# Reshaping a Nanobody Against a Phage Tail Assembly Protein

The surface covered here is a strand edge, the loop beside it, and a nearby helix. Together they offer small apolar side chains, exposed backbone and a few polar or charged groups. The target is a phage tail assembly protein from Comamonadaceae, and the binder is a nanobody that meets it with its three variable loops (CDR1, CDR2 and CDR3) and a little framework.

No one has measured binding for any design here; the structures and the effects of every mutation are computed predictions.

Target sequence: MSVKGITITGTLKQGVEVAGVLHRDFEMRLPTLGDNIDAVDQVGGHNGVAVNAALMARQLVRLGTLEPKQITYDLLCSMHPSDYNQLDAASGELEKKRQAAIAAAPNSSASATDSSKPV

Starting nanobody: QVQLVESGGGLVQAGGSLRLSCAASGFTDSILAMGWYRQAPGKEREFVAAIIVEGGSTYYADSVKGRFTISRDNAKNTVYLQMNSLKPEDTAVYYCAVQAPVRRGGKRLEDYWGQGTQVTVSS

The predicted pose of the binder on its target:
């Protein structure tokens, strides 16, 4: 089991309208330390909401039909707060999926014992 | 103060072409998207085409796909609509629309509208 492909999907309650099209369906990947560093570099470190929005903009691999580079911090800032809260909740569920995947995965010292999970 | 100046409307025979342009000025922050809507007499305003500034993704109404092309000149904040193979059904007032922040540094987006330019396609 690998954590590298773990994502979470959902549909925003309000959605964001860009270029006459409503974008609601999303997919979010796990963050990296690099994503966090880039978020802080972009918005400064003192506003936790701003940092989290900048981080989640980097984690969204899909939002409607937007290209990844069109899913920006400024776009997330334009969202209804309930959509932001939904994304924030999704990031929490994604972390739970990551932890569950790690707990189930074999490691270098115990790989033989964990490979029997389906039985 | 923001301004949207449309030009290029007029009278043309069916099968002909027109090119609309819209120059946007007075926007202090980056424009997110630019596009065109139209309204025929007695009908609701309908989406025609739009372009997202970052990355250049374009969207078209089904009724104009393959006939209309939207493009943009980034240096001038100007959007163009090339209208080919025009039909009488394309007759409408065409409105430029810009999606951008309400104020400098603000994060709330609004739609801004031009005054409209008349396009008339005769048979």
């Amino acid at each position: 089991m690998s954590v590298k492909g773990i994502t979470i999907t959902g549909t925003l309650k309000q959605g964001v309208e860009v270029a006459g099209v409503l974008h609601r369906d999303f997919e979010m990947r796990l963050p990296t330390l690099g994503d966090n560093i880039d978020a802080v570099d972009q918005v400064g470190g003192h506003n936790g909401v701003a940092v989290n929005a900048a981080l989640m903009a980097r984690q969204l691999v899909r939002l409607g039909t937007l290209e990844p580079k069109q899913i920006t911090y400024d776009l997330l800032c334009s969202m209804h707060p309930s959509d932001y809260n939904q994304l924030d909740a999704a990031s929490g569920e994604l972390e739970k999926k990551r932890q569950a995947a790690i707990a189930a995965a074999p490691n270098s010292s115990a790989s033989a014992t964990d490979s029997s999970k389906p039985v | 103060q923001v301004q949207l100046v449309e030009s290029g409307g007029g009278l043309v025979q069916a099968g002909g072409s027109l090119r609309l342009s819209c120059a946007a000025s007075g926007f202090t922050d980056s424009i997110l998207a630019m596009g065109w809507y139209r309204q025929a007499p007695g009908k609701e305003r309908e989406f025609v085409a739009a372009i997202i500034v970052e990355g250049g993704s374009t969207y078209y109404a089904d009724s104009v796909k393959g006939r209309f092309t939207i493009s943009r000149d980034n240096a001038k904040n100007t959007v163009y609509l090339q209208m080919n193979s025009l039909k009488p059904e394309d007759t409408a007032v065409y409105y430029c629309a810009v999606q951008a922040p309400v104020r400098r540094g603000g994060k709330r987006l609004e739609d801004y509208w031009g005054q409209g330019t008349q396009v008339t396609v005769s048979s």

In the starting model, the binder's CDR1 and CDR2 cover the target's Val18, Ala19 and Gln70, while CDR3 reaches Glu17, Tyr73, Cys77 and Ser78. In each round, mutations are made to the parent, meaning the best design so far. A mutated design replaces the parent only if it is predicted to do better.

## Leucine 32 to proline, alanine 50 to glycine

Can CDR1 take leucine 32 to proline while CDR2 takes alanine 50 to glycine? Together they are predicted to weaken binding greatly, so the parent stays. Leu32 had packed against the target's Val18, and Ala50 against its Ala19. The model finds no reliable placement for the mutant, so its new contacts cannot be read. One likely factor is that glycine has no side chain to offer Ala19.

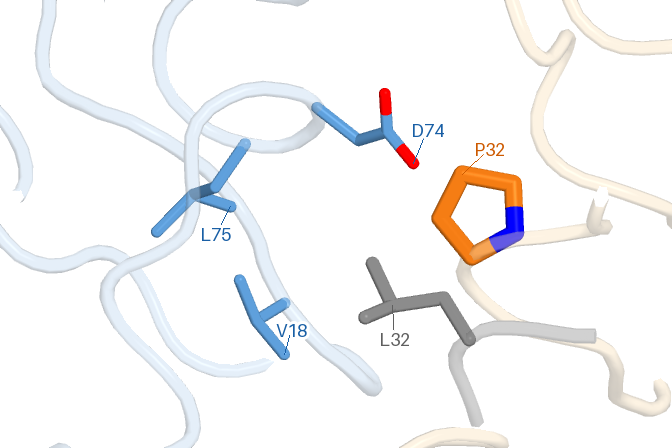
Leucine 32 to proline, with target residues Val18, Asp74 and Leu75; the old side chain is gray, the new one orange and the target blue. These views use one predicted model apiece and draw its polar contacts as dashes; some don't hold up in repeat predictions, and the text doesn't count them.

## Glutamine 99 to phenylalanine, lysine 107 to tyrosine

What if CDR3 becomes more aromatic, through glutamine 99 to phenylalanine and lysine 107 to tyrosine? Computed binding goes down sharply, and the parent is kept. The Gln99 side chain had hydrogen-bonded to the backbone of the target's Glu17 and Ala19, while Lys107 lay against Tyr73 and Cys77. No trustworthy pose emerges for the pair. Phenylalanine's side chain cannot hydrogen-bond, which may matter here, but the two mutations are not separated.

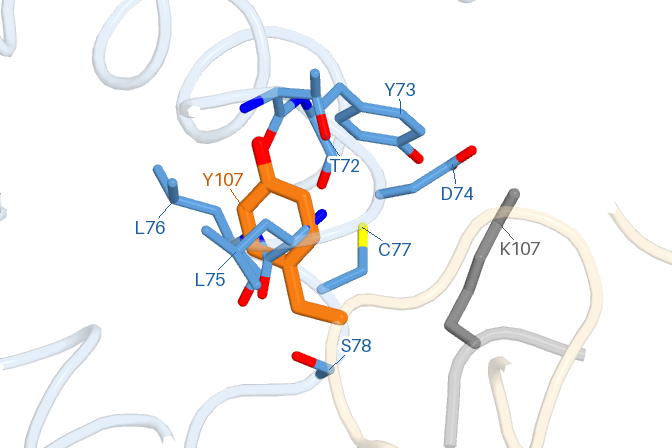
Lysine 107 to tyrosine, laid onto the earlier design's pose, near target residues Thr72 to Ser78.

## Glycine 55 to threonine, glycine 56 to asparagine, leucine 109 to valine

Do side chains help at two CDR2 glycines, with glycine 55 to threonine and glycine 56 to asparagine, when CDR3 also takes leucine 109 to valine? The trio is predicted to be severely damaging, and the parent is unchanged. Gly55 had brushed the target's Glu67, Lys69 and Gln70, Gly56 had brushed Gln70, and Leu109 had packed on Ser78. The new arrangement is too uncertain to read. Added bulk where the glycines run close to the target is a plausible cause.

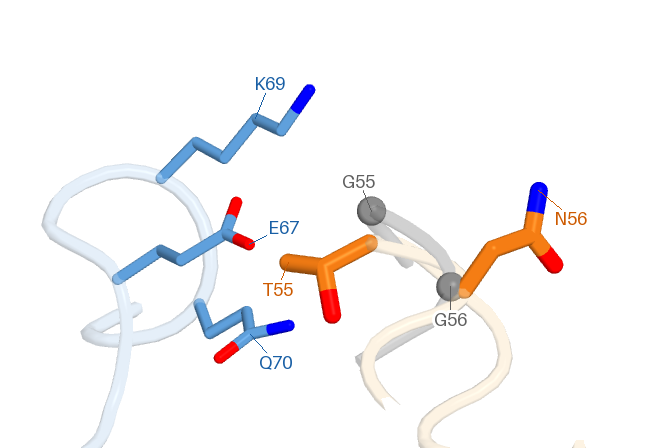
Glycine 55 to threonine and glycine 56 to asparagine, laid onto the earlier design's pose, with target residues Glu67, Lys69 and Gln70.

## Leucine 32 to histidine, alanine 50 to tyrosine

Would rings suit these places better, with leucine 32 to histidine in CDR1 and alanine 50 to tyrosine in CDR2? The change is predicted to destabilize the complex by a wide margin, leaving the parent in place. Leu32 had met the target's Val18, and Ala50 its Ala19; the model cannot settle where the replacements go. Tyrosine is far larger than alanine, so crowding at position 50 is a reasonable suspicion.

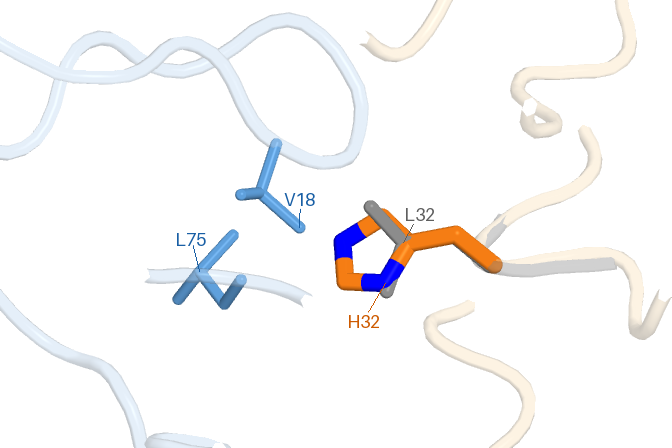
Leucine 32 to histidine, laid onto the earlier design's pose, with target residues Val18 and Leu75.

## Glycine 56 to threonine, tyrosine 59 to lysine, glutamine 99 to aspartate

How does the interface respond to glycine 56 to threonine and tyrosine 59 to lysine in CDR2, plus glutamine 99 to aspartate in CDR3? These mutations are predicted to diminish binding heavily, and the parent survives. Tyr59 had packed on the target's Ala19, Val21 and His23 and hydrogen-bonded to Thr65. Gly56 had grazed Gln70, and Gln99 had bonded to the backbone of Glu17 and Ala19. No dependable pose replaces these contacts. Lysine lacks the aromatic ring that Tyr59 offered, which probably contributes.

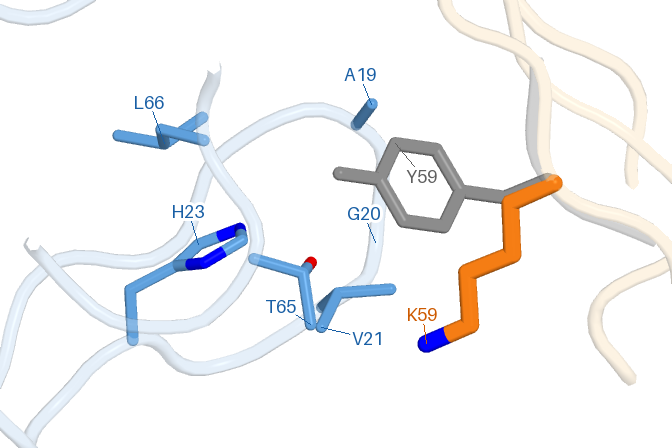
Tyrosine 59 to lysine, laid onto the earlier design's pose, with target residues Ala19, Gly20, Val21, His23, Thr65 and Leu66.

## Glycine 55 to arginine, leucine 109 to phenylalanine

Can larger side chains gain ground, with glycine 55 to arginine in CDR2 and leucine 109 to phenylalanine in CDR3? Computed binding goes down by a large amount, so the parent carries on. Gly55 had only skimmed the target's Glu67, Lys69 and Gln70, and Leu109 had covered Ser78. The mutant's contacts remain unresolved. Since phenylalanine is still apolar, size may be the problem, at one position or both.

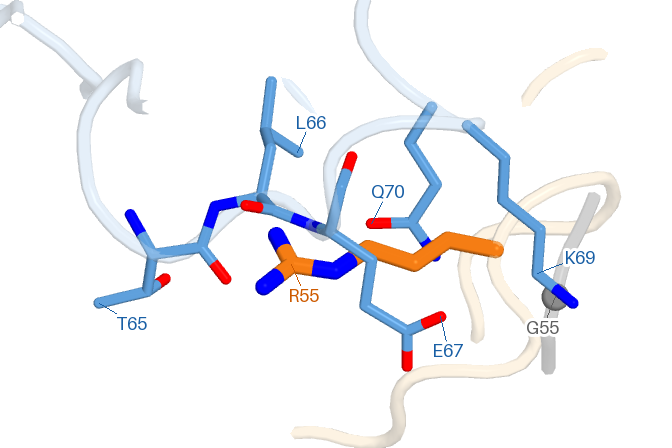
Glycine 55 to arginine, laid onto the earlier design's pose, with target residues Thr65, Leu66, Glu67, Lys69 and Gln70.

## Isoleucine 52 to arginine, tyrosine 59 to arginine, lysine 107 to arginine

What do three arginines do, through isoleucine 52 to arginine and tyrosine 59 to arginine in CDR2 and lysine 107 to arginine in CDR3? They are predicted to weaken binding drastically, and the parent holds. Ile52 had packed on the target's Val18, Ala19 and Gln70, Tyr59 on Ala19, Val21 and His23 with a hydrogen bond to Thr65, and Lys107 on Tyr73 and Cys77. No firm pose follows. Placing charge against apolar Val18, Ala19 and Val21 is a likely penalty, whereas lysine 107 to arginine at least preserves charge.

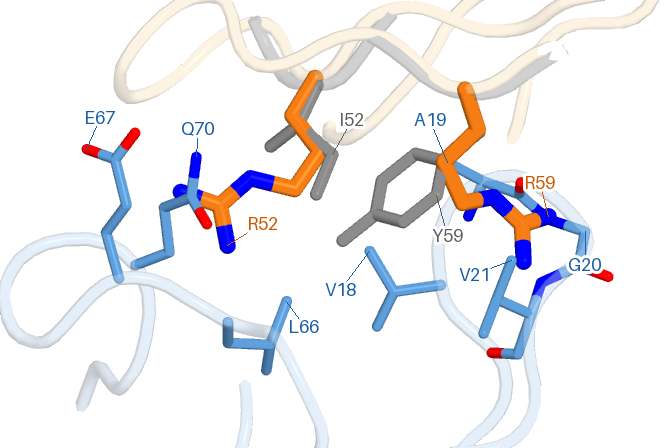
Isoleucine 52 to arginine and tyrosine 59 to arginine, laid onto the earlier design's pose, with target residues Val18, Ala19, Gly20, Val21, Leu66, Glu67 and Gln70.

## Alanine 33 to valine, serine 57 to leucine

Is there room for more apolar surface, with alanine 33 to valine in CDR1 and serine 57 to leucine in CDR2? The pair is predicted to be highly damaging, and the parent remains. Ala33 had rested on the target's Ala19, while Ser57 had hydrogen-bonded to Glu67 and Gln70. What the new side chains touch is unclear. Leucine cannot make Ser57's hydrogen bonds, a probable part of the loss.

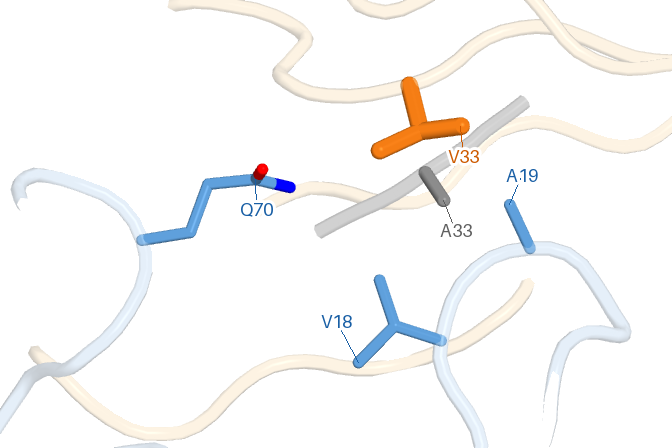
Alanine 33 to valine, with target residues Val18, Ala19 and Gln70.

## Proline 101 to phenylalanine, lysine 107 to tyrosine, arginine 108 to tyrosine

What if CDR3 gains three aromatic residues, with proline 101 to phenylalanine, lysine 107 to tyrosine and arginine 108 to tyrosine? This is predicted to boost binding greatly, and the triple mutant becomes the new parent. Pro101 had no lasting contact, but Phe101 packs on the target's Asp74, Leu75 and Ser78. Position 107 trades Tyr73 for Asp74, with a hydrogen bond to it, and keeps Cys77. Position 108 makes no steady contact before or after, and framework Phe47 newly reaches Ala19. The extra aromatic surface plausibly helps, though credit cannot be divided.

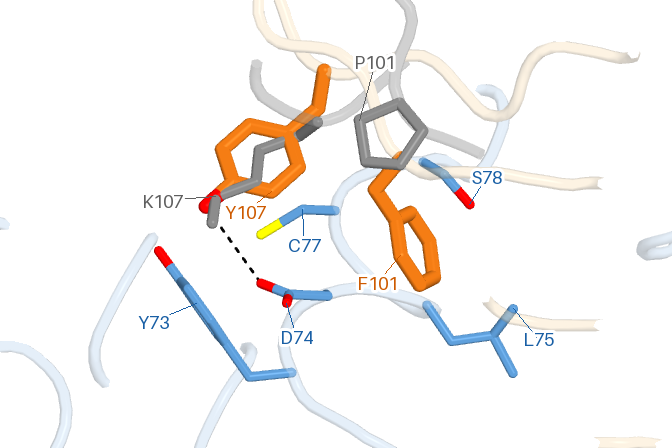
Proline 101 to phenylalanine and lysine 107 to tyrosine, with target residues Tyr73, Asp74, Leu75, Cys77 and Ser78.

## Alanine 50 to serine, phenylalanine 101 to leucine

Can the new parent take alanine 50 to serine in CDR2 and phenylalanine 101 to leucine in CDR3? The pair is predicted to strengthen binding plainly, and it is carried forward as the parent. Ser50 still packs on the target's Ala19 and adds a hydrogen bond to its backbone. Leu101 keeps Asp74 but gives up Leu75 and Ser78; Leu109 now packs on both, and Tyr107 also reaches Ser78. Phe47 loses Ala19, and Tyr59 loses His23. Serine's small polar side chain may suit Ala19's backbone, but the mutations were not tested apart.

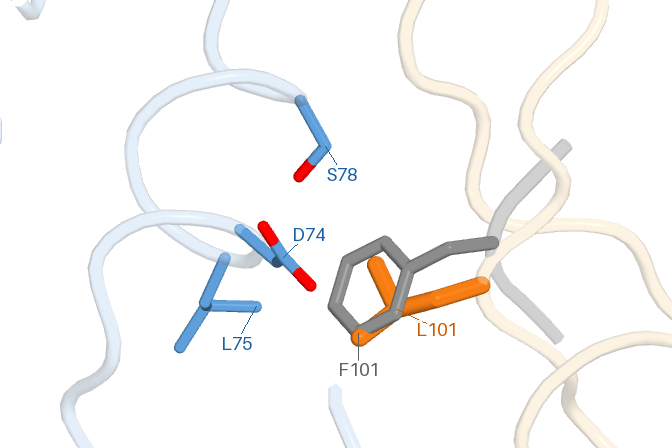
Phenylalanine 101 to leucine, with target residues Asp74, Leu75 and Ser78.

## Glycine 55 to threonine, tyrosine 59 to arginine

Does the updated parent accept glycine 55 to threonine and tyrosine 59 to arginine, both in CDR2? They are predicted to destabilize the complex severely, so it stays as it was. Tyr59 had packed on the target's Ala19, Val21 and Thr65, with a hydrogen bond to Thr65, and Gly55 had lightly met Glu67, Lys69 and Gln70. The mutant has no convincing pose. Arginine's charge is a poor match for Ala19 and Val21, which may explain part of the drop.

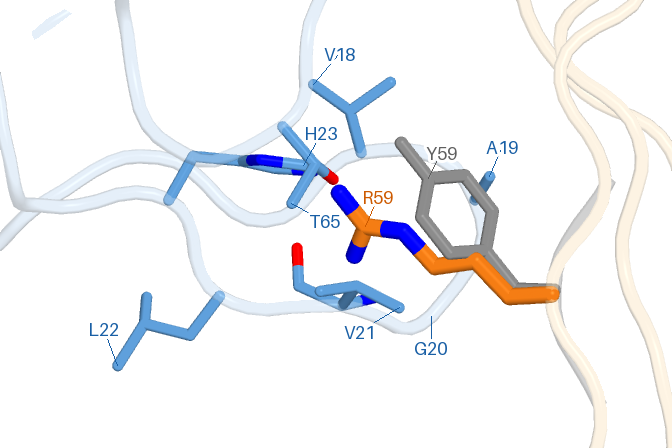
Tyrosine 59 to arginine, laid onto the earlier design's pose, with target residues Val18 to His23 and Thr65.

## Serine 50 to alanine, glutamine 99 to valine, aspartate 111 to glutamate

What follows from serine 50 to alanine in CDR2 with glutamine 99 to valine and aspartate 111 to glutamate in CDR3? Computed binding goes down steeply, and the parent is retained. Ser50 had packed on the target's Ala19 and bonded to its backbone, Gln99 had bonded to the backbone of Glu17 and Ala19, and Asp111 had made no steady contact. The replacements cannot be placed with confidence. Neither alanine nor valine has a side chain that can hydrogen-bond, a likely contributor.

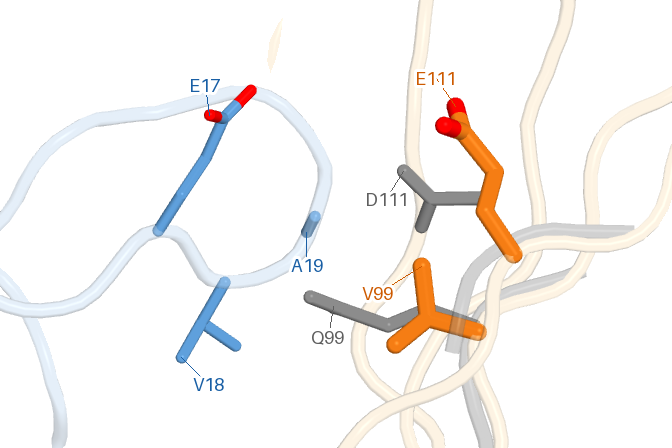
Glutamine 99 to valine and aspartate 111 to glutamate, laid onto the earlier design's pose, with target residues Glu17, Val18 and Ala19.

## Glutamate 54 to threonine, leucine 101 to tyrosine, leucine 109 to aspartate

How do glutamate 54 to threonine in CDR2 and leucine 101 to tyrosine plus leucine 109 to aspartate in CDR3 fare? They are predicted to diminish binding strongly, and the parent persists. This time the contacts are readable. Thr54 keeps the packing on the target's Lys69 and the backbone hydrogen bond to Gln70, and also packs on Gln70. Tyr101 stays on Asp74. Asp109, however, loses Leu75 and Ser78, and Tyr107 loses Ser78. A charged aspartate suits apolar Leu75 poorly, which makes position 109 the likeliest weak point.

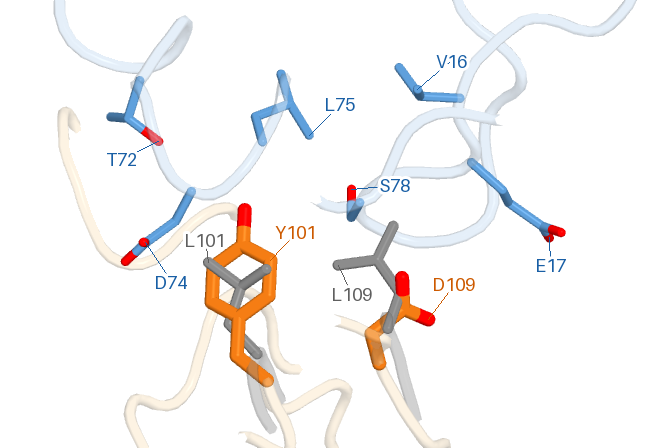
Leucine 101 to tyrosine and leucine 109 to aspartate, with target residues Val16, Glu17, Thr72, Asp74, Leu75 and Ser78.

## Serine 50 to asparagine, glycine 55 to leucine

Will CDR2 tolerate serine 50 to asparagine alongside glycine 55 to leucine? The combination is predicted to be very damaging, and the parent is not replaced. Ser50 had packed on the target's Ala19 and bonded to its backbone; Gly55 had come lightly against Glu67, Lys69 and Gln70. No clear pose is available. Asparagine remains polar, so added size at either position is the simpler suspicion.

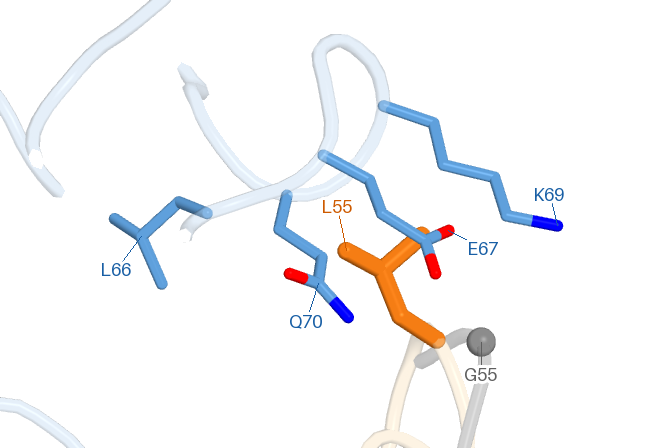
Glycine 55 to leucine, laid onto the earlier design's pose, with target residues Leu66, Glu67, Lys69 and Gln70.

## Leucine 32 to proline, serine 50 to glycine

And if leucine 32 to proline in CDR1 is joined by serine 50 to glycine in CDR2? The two are predicted to weaken binding by a large margin, and the parent endures. Leu32 had packed on the target's Val18, while Ser50 had both packed on Ala19 and hydrogen-bonded to its backbone. The modelled placement is again unreliable. Glycine cannot supply either side-chain contact at position 50, a probable share of the cost.

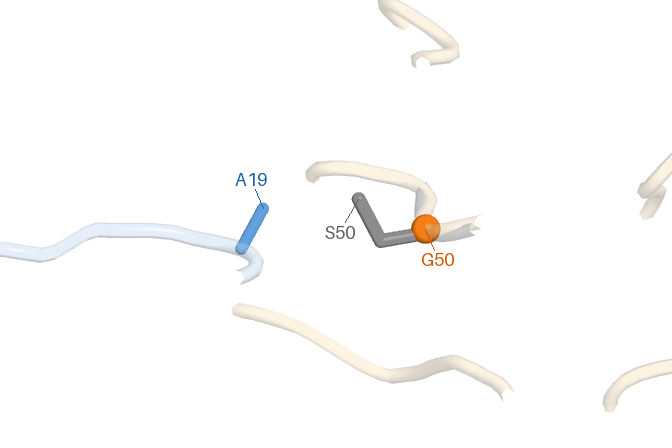
Serine 50 to glycine, laid onto the earlier design's pose, with target residue Ala19.

## Glycine 55 to asparagine, serine 57 to asparagine

Could two polar side chains serve CDR2, with glycine 55 to asparagine and serine 57 to asparagine? Computed binding goes down markedly, and the parent keeps its place. Gly55 had touched the target's Glu67, Lys69 and Gln70 only lightly, and Ser57 had hydrogen-bonded to Glu67 and Gln70. Their replacements have no settled contacts. Asparagine can hydrogen-bond too, so its larger size is a likelier culprit than lost polarity.

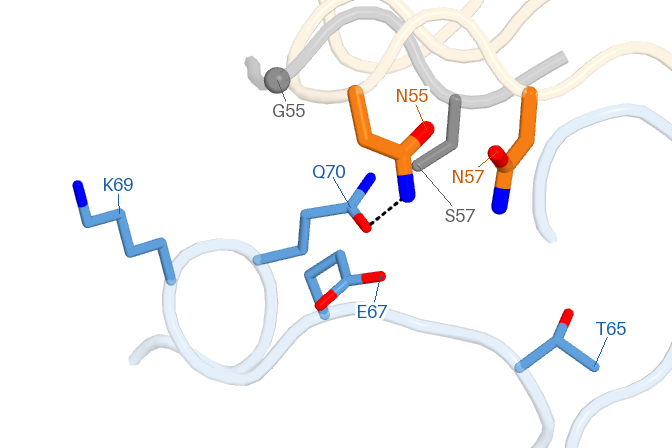
Glycine 55 to asparagine and serine 57 to asparagine, with target residues Thr65, Glu67, Lys69 and Gln70.

## Glycine 56 to threonine, leucine 101 to isoleucine, leucine 109 to methionine

Are gentler swaps acceptable, with glycine 56 to threonine in CDR2 and leucine 101 to isoleucine plus leucine 109 to methionine in CDR3? They are predicted to destabilize the complex greatly, so the parent stands. Thr56 trades a faint touch on the target's Gln70 for one on Glu67, and Ile101 keeps Asp74 while adding Leu75. Met109 meets Glu17, Val18, Leu75 and Ser78 only loosely, where Leu109 had packed firmly on the last two. That loosening may contribute, but the contacts do not fully explain so large a drop.

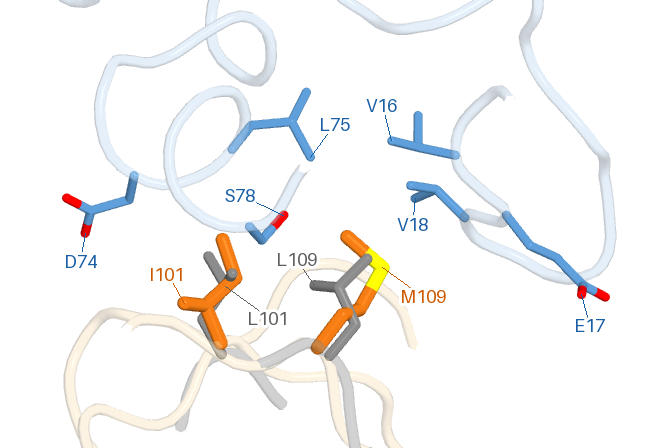
Leucine 101 to isoleucine and leucine 109 to methionine, with target residues Val16, Glu17, Val18, Asp74, Leu75 and Ser78.

## The best design

The overall best is the parent carrying serine 50, leucine 101, tyrosine 107 and tyrosine 108. It is predicted to bind far better than the starting nanobody, with moderate confidence in its modelled interface.

Best nanobody: QVQLVESGGGLVQAGGSLRLSCAASGFTDSILAMGWYRQAPGKEREFVASIIVEGGSTYYADSVKGRFTISRDNAKNTVYLQMNSLKPEDTAVYYCAVQALVRRGGYYLEDYWGQGTQVTVSS

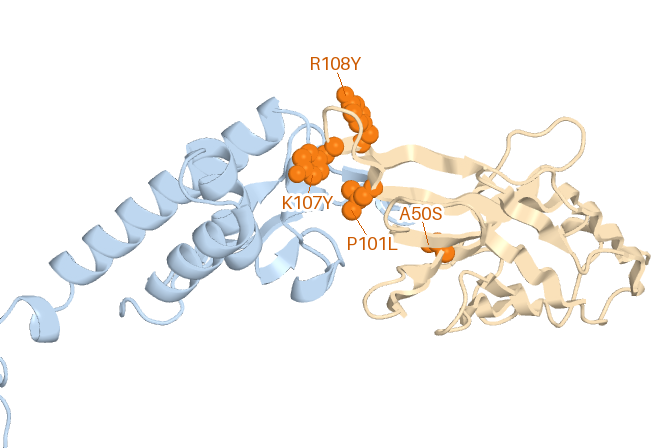
The whole final complex, with the target pale blue, the binder pale orange and the side chains that differ from the start shown as orange spheres.

## What this target wants from a binder

Against the strand and loop around the target's Val18 and Ala19, the predictions favor a close, mostly apolar fit. Binder positions 32, 33 and 52 carry leucine, alanine and isoleucine, and no replacement tried there was kept. Position 50 favors a small side chain, with serine adding a hydrogen bond to Ala19's backbone. Tyrosine at 59 combines a ring with a hydrogen bond to Thr65, and both lysine and arginine there came with large predicted losses.

Polar contacts matter too. Gln99 reaches the backbone of Glu17 and Ala19, and Ser57 reaches Glu67 and Gln70. Glycines 55 and 56 are best left alone, since every mutation there accompanied a steep predicted drop.

Along the helix, the predictions favor tyrosine at 107 and leucine at 101 and 109, covering Asp74, Leu75, Cys77 and Ser78. Tyrosine 107 also appeared in a failed pair, so its value depends on its companions. At 109, avoid aspartate's charge, and do not assume that another apolar side chain can stand in for leucine.

These lessons keep one shared doubt: every round combined mutations, so no single change has been proved helpful or harmful by itself.